# Reading a minibinder's interface with a Crp/Fnr regulator

The target is a Crp/Fnr family transcriptional regulator from cyanobacteria, and the sequence may represent just one domain.

Target sequence: MDLSVPDSLPSQLRDGANYQNFVAGQVLFHHRDPAKYIFALEVGRIRLVRYTCEGNLVVFQIVRAGESFAESALFTELYHCNAVVDVPSRVICYPKTVVWEVLQNNSDLALSFLRRFERKNQSLKTLLELRSIHSARDRILQYLLFSASPGETTIVFDRSYKDIANELGLSPETLYRTLAELEREKIITRHGRQVELVTPQI

Its binding site is largely helical. Hydrophobic residues such as F75, L114, F117, L124 and L128 lie among charged ones such as D108 and E118, while strands supply R50 and F60 and a loop supplies H80 and C81.

Starting minibinder, 77 residues: MRDERREELIEALLPRIEEEAEAIKELIRRLAKDSDDDDEEFLLLLEFLAEELEDFMRFAEWVLRRMEERERRRRRR

In silico complex, binder last:
């Protein structure tokens, strides 16, 4: 079940889907706006963010094509963040009242939402753990360890290094430089978007 | 989907969900106790995670309640 593909949904949800186009820099919703919709991103890129009182940007999530977001709107009256459009995007909007009606009558969909929500919360926990690490080098190393499947040392990234840096709260330059240092020290090897954790050699 | 398979899947998921929620609550408590008040970026991240966890738990409770209601109805037939 995929909110980014309305034809894959029960007809009540599919028929409730509304498409909207946005240009870069537009705000889809603001922190504390009435939470009336959940969304899926068909095309483009959106950031879920808040601003410090000094205006610094804190990125909570980067939303890519094929991903849904703001599902917490089902359980709260106000959005928890700003949704800022990074590039021209096409968004699918689902009224939460329609989603609730379908969830009440479709246990399989309710299970699917529960699993998605659990995965998103686990991702946020991991992000919090990583962002609590002061050293950029140690944060990047820990990120690589978290990204490897259990028992494996190879990581294949499904996103750009720029996006990874943004999620880790680092500049792309810091990420690139640190990866180069780790490779020079033979702690990792790289092939495109593939990284391998290397046993230390003497 | 068959009701028995669905219930088995939920029963397998619920303990994991409860463990994860407790792990996140403990992480938030630990980091809030140790955080520097001057690190507003980190405190905003903590606040966002806490809000998302609350919503997650409300949804999980709603799902559990519906499963209990369906079990009671089946027993009354």
């Amino acid at each position: 079940m995929d909110l980014s593909v309305p034809d894959s949904l029960p007809s009540q949800l599919r028929d409730g889907a509304n498409y909207q186009n946005f240009v870069a820099g537009q705000v889809l919703f603001h922190h504390r706006d009435p939470a009336k919709y959940i969304f899926a991103l068909e095309v483009g890129r959106i950031r879920l963010v808040r601003y410090t009182c000094e205006g610094n940007l804190v990125v909570f999530q980067i939303v890519r094509a094929g991903e849904s977001f703001a599902e917490s709107a089902l359980f709260t009256e106000l959005y928890h963040c700003n949704a800022v459009v990074d590039v021209p995007s096409r968004v699918i909007c689902y009224p939460k009242t329609v989603v609730w009606e379908v969830l009440q009558n479709n246990s399989d969909l309710a299970l699917s939402f529960l699993r998605r929500f659990e995965r998103k919360n686990q991702s946020l926990k991991t992000l919090l753990e990583l962002r609590s690490i002061h050293s950029a080098r140690d944060r990047i190393l820990q990120y690589l360890l978290f990204s490897a499947s259990p028992g494996e040392t190879t990581i294949v990234f499904d996103r750009s290094y720029k996006d990874i840096a943004n999620e880790l709260g680092l500049s792309p330059e810091t990420l690139y430089r640190t990866l180069a240092e780790l490779e020079r020290e033979k702690i990792i090897t790289r092939h495109g978007r593939q990284v391998e954790l290397v046993t230390p050699q003497i | 989907m068959r009701d028995e398979r669905r219930e088995e899947l939920i029963e397998a998921l619920l303990p994991r969900i409860e463990e994860e929620a407790e792990a996140i609550k403990e992480l938030i408590r630990r980091l809030a106790k140790d955080s520097d008040d001057d690190d507003e970026e980190f405190l905003l991240l903590l606040e966002f995670l806490a809000e998302e966890l609350e919503d997650f738990m409300r949804f999980a409770e709603w799902v559990l309640r519906r499963m209990e209601e369906r079990e009671r109805r089946r027993r009354r037939r």

Binder helix 1 follows the target from S107 to S132, and helix 2 also reaches the strands and loops. Each mutant is compared with the template, the best design so far. All structures and binding effects here are computed, with no experimental measurements behind them.

## I10L

What does I10L do to the binder's affinity for the target?

Prediction: Nothing meaningful; affinity holds steady.

In helix 1, I10 rests against the target's L111. Leucine is equally large but branches differently, and it finds no stable contact. This interaction appears to matter little, and the template keeps I10.

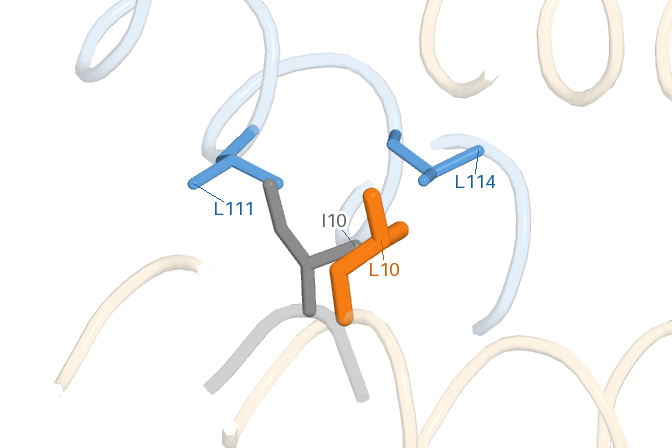
I10L beside target L111 and L114, with the old side chain gray, the new one orange and target residues blue. These views use one predicted model apiece and draw its polar contacts as dashes; the text goes by what most predictions agree on, which may be fewer bonds.

## M1L

Is binding increased, decreased or unchanged by M1L?

Prediction: Unchanged.

M1, in the binder's opening loop, touches target D108, whereas leucine has no lasting partner. Elsewhere, binder L13 meets target L114 and binder L46 leaves target L128. The swap is not kept.

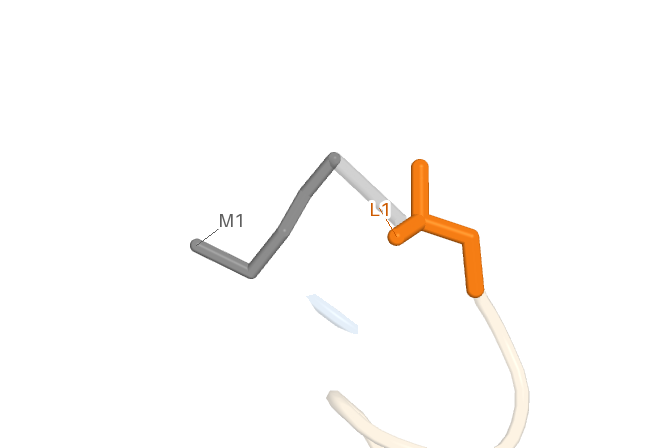
M1L, with the old binder overlaid on the new pose and no target residue near enough to draw.

## L13A

Is the L13A mutant a gain, a loss or neutral for binding?

Prediction: Neutral.

L13 in helix 1 only grazes the target's L111 and R115. Trimming it to alanine leaves no stable contact, but there is probably little to lose. The template retains leucine.

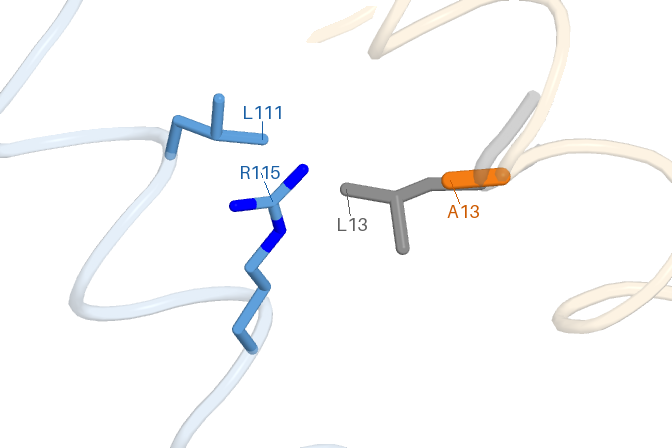
L13A with target L111 and R115.

## L27F+E51H+F56N

How does L27F+E51H+F56N affect affinity?

Prediction: It stays about level.

In helix 1, F27 covers target L128 and E129 just as leucine does. In helix 2, H51 stays against target H80 but gives up glutamate's salt bridge to R50. N56 keeps the old ring's contact with target F117, loses E118 and adds a hydrogen bond to N121.

Binder L13 and L14 also pick up contacts, while F42, L45 and L46 shed some. Gains and losses may cancel, or each may be small. None of these swaps carries forward.

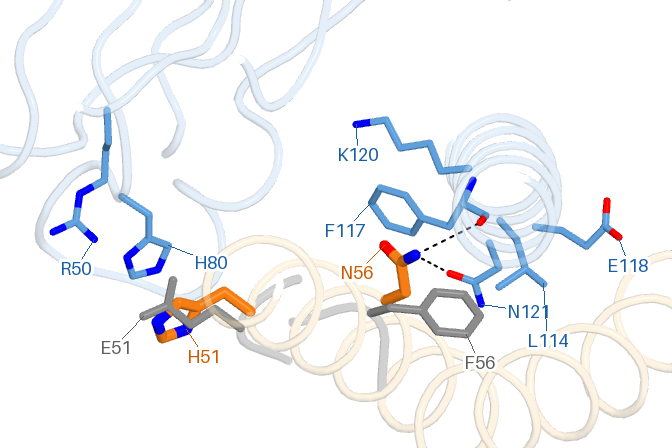
F56N and E51H among target residues including R50, H80, F117, E118 and N121.

## F48Q+R58M+F59L

Does F48Q+R58M+F59L leave binding increased, decreased or unchanged?

Prediction: Decreased.

All three swaps sit in helix 2. The F48 ring spans target F60, H80, C81 and L124, while polar glutamine reaches only F60. M58 still touches target F75 but cannot make arginine's hydrogen bond to its backbone. The smaller L59 holds target F75, F113 and F117 but loses L103 and L114.

Binder E51 also loses its salt bridge to target R50, and binder E52 its hydrogen bond to target S72. Reduced aromatic packing is a plausible cause, though this mutant cannot separate the swaps. The template stands.

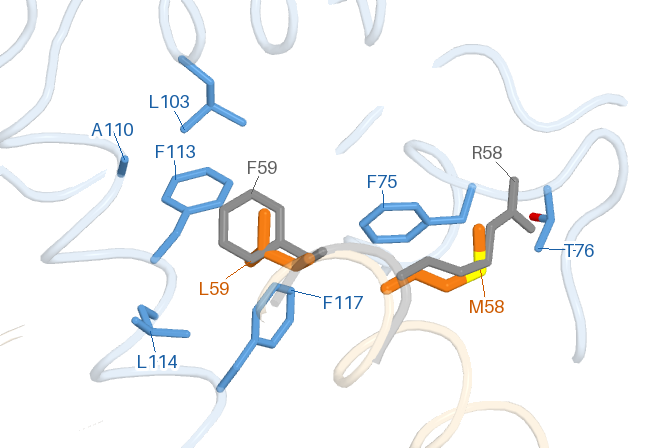
F59L and R58M with target residues including F75, L103, F113, L114 and F117.

## E20D+E52M+R58Q

Which label fits E20D+E52M+R58Q for binding: gain, loss or neutral?

Prediction: Neutral.

E20 in helix 1 brushes target Q122, whereas the shorter D20 sits near E118, another negative charge. In helix 2, M52 trades a hydrogen bond to target S72 for contact with F117 and keeps L124. Q58 touches target F75 without the backbone hydrogen bond.

New packing by binder L13, R16 and A23 may help offset the polar losses. The swaps are set aside.

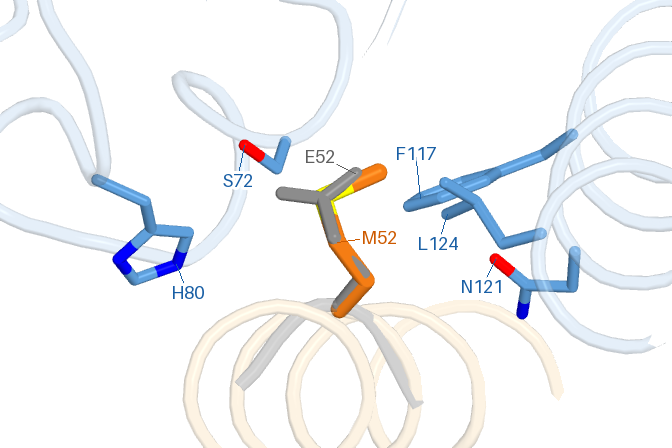
E52M with target S72, H80, F117, N121 and L124.

## F59M

What does F59M do to affinity?

Prediction: Nothing of note.

Methionine in this helix 2 position preserves the contacts with target F75, F113, L114 and F117, losing L103. A flexible hydrophobic chain seems able to stand in for the ring on this greasy patch. With no advantage to the swap, F59 stays.

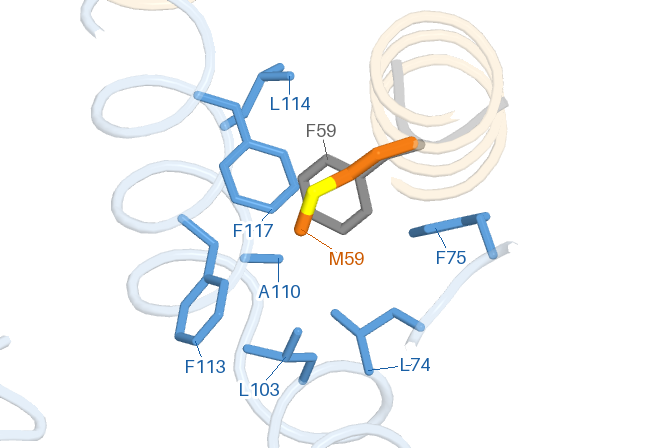
F59M amid target residues including F75, L103, F113, L114 and F117.

## I28L

Would you class binding after I28L as increased, decreased or unchanged?

Prediction: Unchanged.

I28 in helix 1 scarcely reaches target L128, and leucine makes no consistent contact. The position looks peripheral, and the template keeps isoleucine.

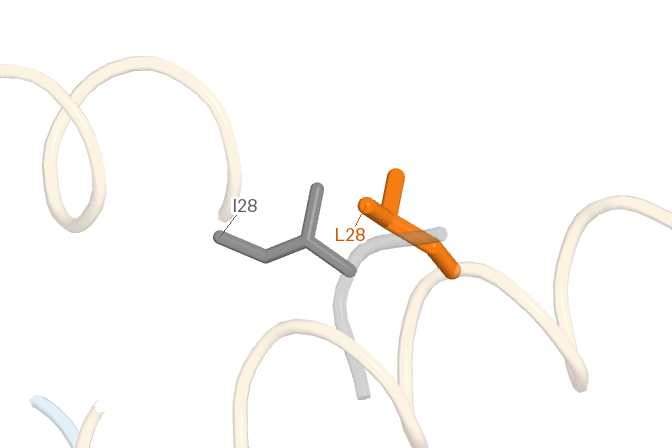
I28L, with the old binder superimposed on the new pose and no target residue within drawing range.

## R58M

Is R58M alone a gain, a loss or neutral for binding?

Prediction: Neutral.

Methionine again lies against target F75 without arginine's hydrogen bond to the backbone, so that bond appears dispensable. This suggests that the predicted loss with F48Q+R58M+F59L comes from the other swaps or from their combination. R58 remains in helix 2.

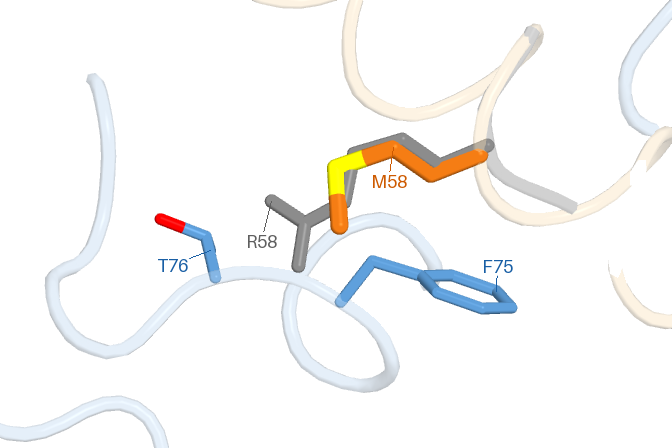
R58M next to target F75 and T76.

## L49V

What happens to affinity with L49V?

Prediction: It rises.

L49 in helix 2 contacts target L124 and L128, while the shorter valine contacts just L124 in this mutant. Binder E20 also comes to rest against target E118. A compact side chain may let the helices settle more comfortably, but the contacts alone do not explain the improvement. This mutant becomes the template.

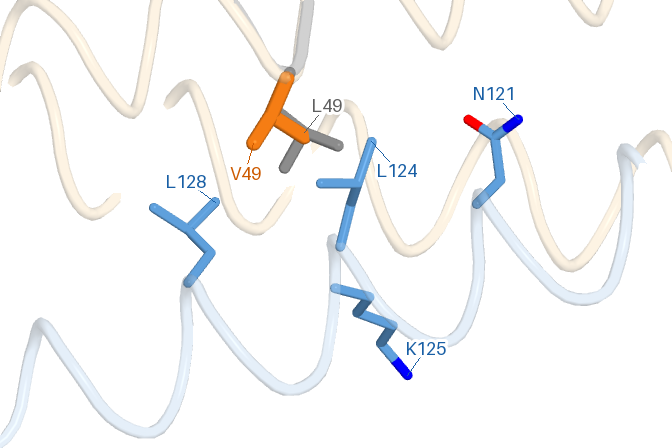
L49V with target N121, L124, K125 and L128.

## F56Y

With F56Y, is binding increased, decreased or unchanged?

Prediction: Unchanged.

In the new template, F56 of helix 2 lies across target L114, F117, E118 and N121. Tyrosine keeps all but L114, which binder I10 now touches. Its added hydroxyl brings no evident benefit, and F56 is retained.

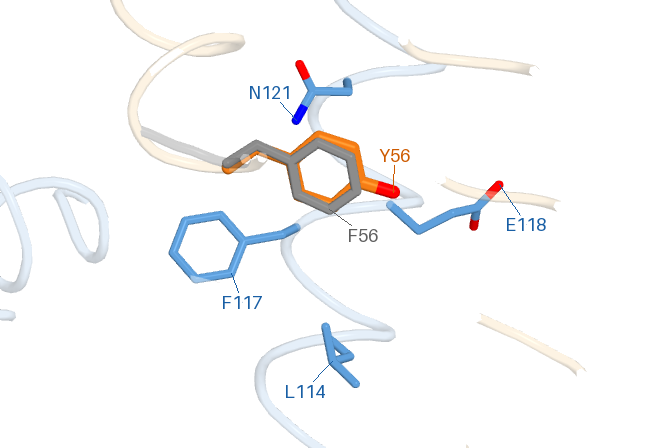
F56Y against target L114, F117, E118 and N121.

## L31Q+E47Q+V49Y

Does L31Q+E47Q+V49Y count as a binding gain, a loss or neutral?

Prediction: Loss.

In helix 1, polar Q31 abandons leucine's contacts with target L128 and S132. In helix 2, uncharged Q47 reduces the salt bridge with target R50 to a hydrogen bond. Y49 extends beyond target L124 to K125 and L128.

Meanwhile binder I17, E20 and I24 lose contact with target L114, E118 and N121, respectively. The bulky tyrosine may wedge helix 1 away, which would fit valine's advantage over leucine, though the other swaps could share the blame. None is adopted.

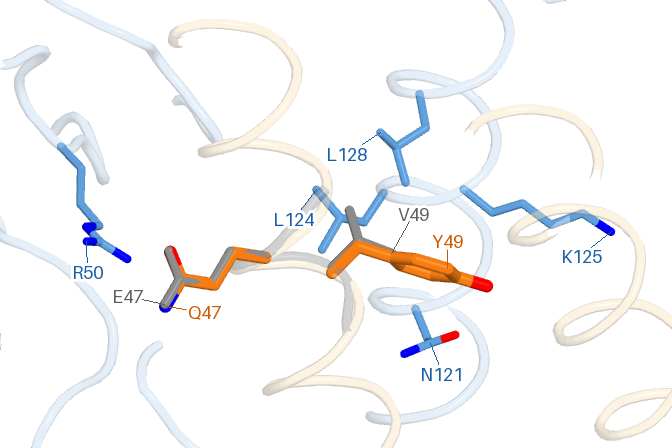
V49Y and E47Q with target R50, N121, L124, K125 and L128.

## I24L+F48Y+E51K

What does I24L+F48Y+E51K do to affinity?

Prediction: Little; it holds steady.

L24 in helix 1 keeps target K125 but loses N121. In helix 2, Y48 preserves the ring's contacts with target F60, H80, C81 and L124. K51 reverses a charge, forfeiting the salt bridge to target R50 while staying against H80.

As with histidine earlier, position 51 seems tolerant, at least alongside other swaps. The template still carries only L49V.

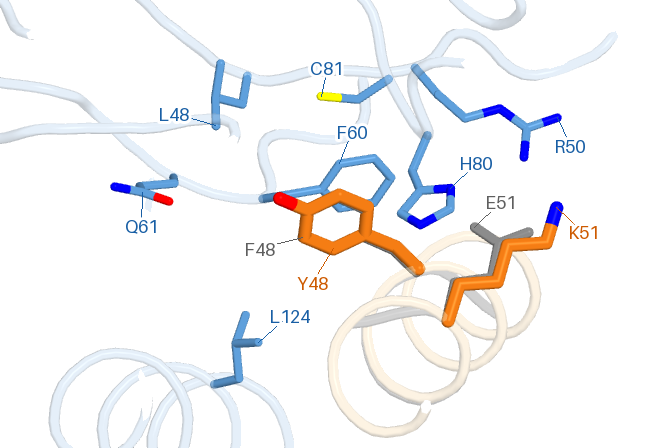
F48Y and E51K with target residues including R50, F60, H80, C81 and L124.

## E20Q+L45V+F48Y

Is binding increased, decreased or unchanged in E20Q+L45V+F48Y?

Prediction: Increased.

The template's E20, in helix 1, holds a negative charge near target E118. Glutamine removes that charge, forms a hydrogen bond to the E118 backbone and touches N121 in place of Q122. In helix 2, V45 keeps target F60, L128 and R131 and adds L127, while Y48 has the same partners as phenylalanine.

Elsewhere, binder R6 and L13 gain contacts and F56 loses some. Relief of charge repulsion is an attractive explanation, but no swap is tested alone. All three join the template.

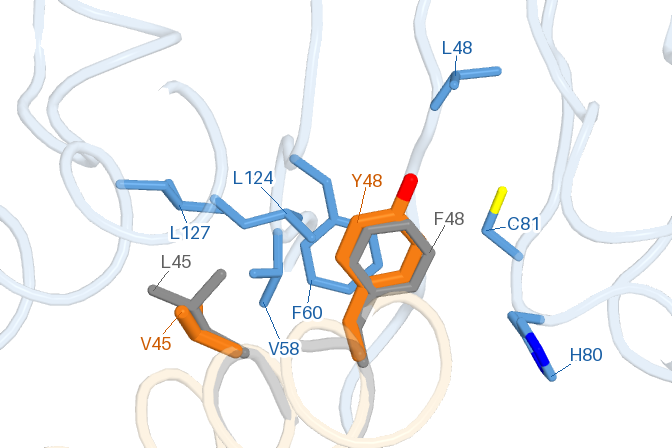
F48Y and L45V with target residues including F60, H80, C81, L124 and L127.

## D55A

For binding, is D55A a gain, a loss or neutral?

Prediction: Neutral.

D55 in helix 2 touches target S72 and F75 and hydrogen-bonds to H80. Alanine retains only S72, but binder E52 takes up a hydrogen bond to H80, which may compensate. D55 stays.

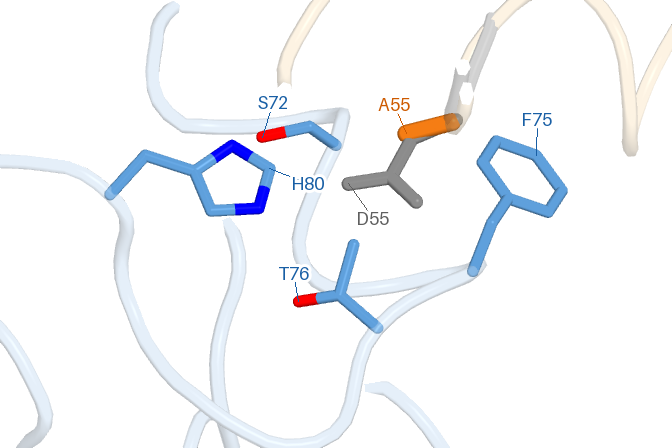
D55A with target S72, F75, T76 and H80.

## What the predictions favor

The best design is E20Q+L45V+F48Y+L49V, predicted to bind far better than the starting minibinder.

Final sequence: MRDERREELIEALLPRIEEQAEAIKELIRRLAKDSDDDDEEFLLVLEYVAEELEDFMRFAEWVLRRMEERERRRRRR

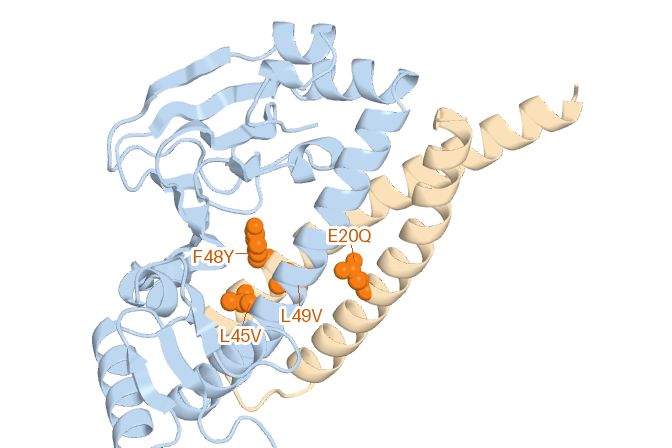
The final complex, with the target pale blue, the binder pale orange and side chains that differ from the start as orange spheres.

The predictions favor a hydrophobic face on helix 2 with side chains sized to each spot: an aromatic ring at 48 against target F60 and H80, compact valines at 45 and 49 near target L124 to L128, and phenylalanine or methionine at 59 against target F75 and F117. Binder F42 and W62, both untested, extend this face, and I17, I24, L27 and L31 add packing from helix 1.

Among polar positions, the favored design has neutral glutamine at 20 beside target E118, arginines at 6 and 16 paired with target D108 and E118, and glutamate at 47 paired with target R50. Binder positions 1, 10, 13, 28, 55 and 58 tolerate the single swaps tried.

The predictions disfavor combinations that remove the rings at both 48 and 59, or that put bulk at 49 while making 31 polar and 47 uncharged.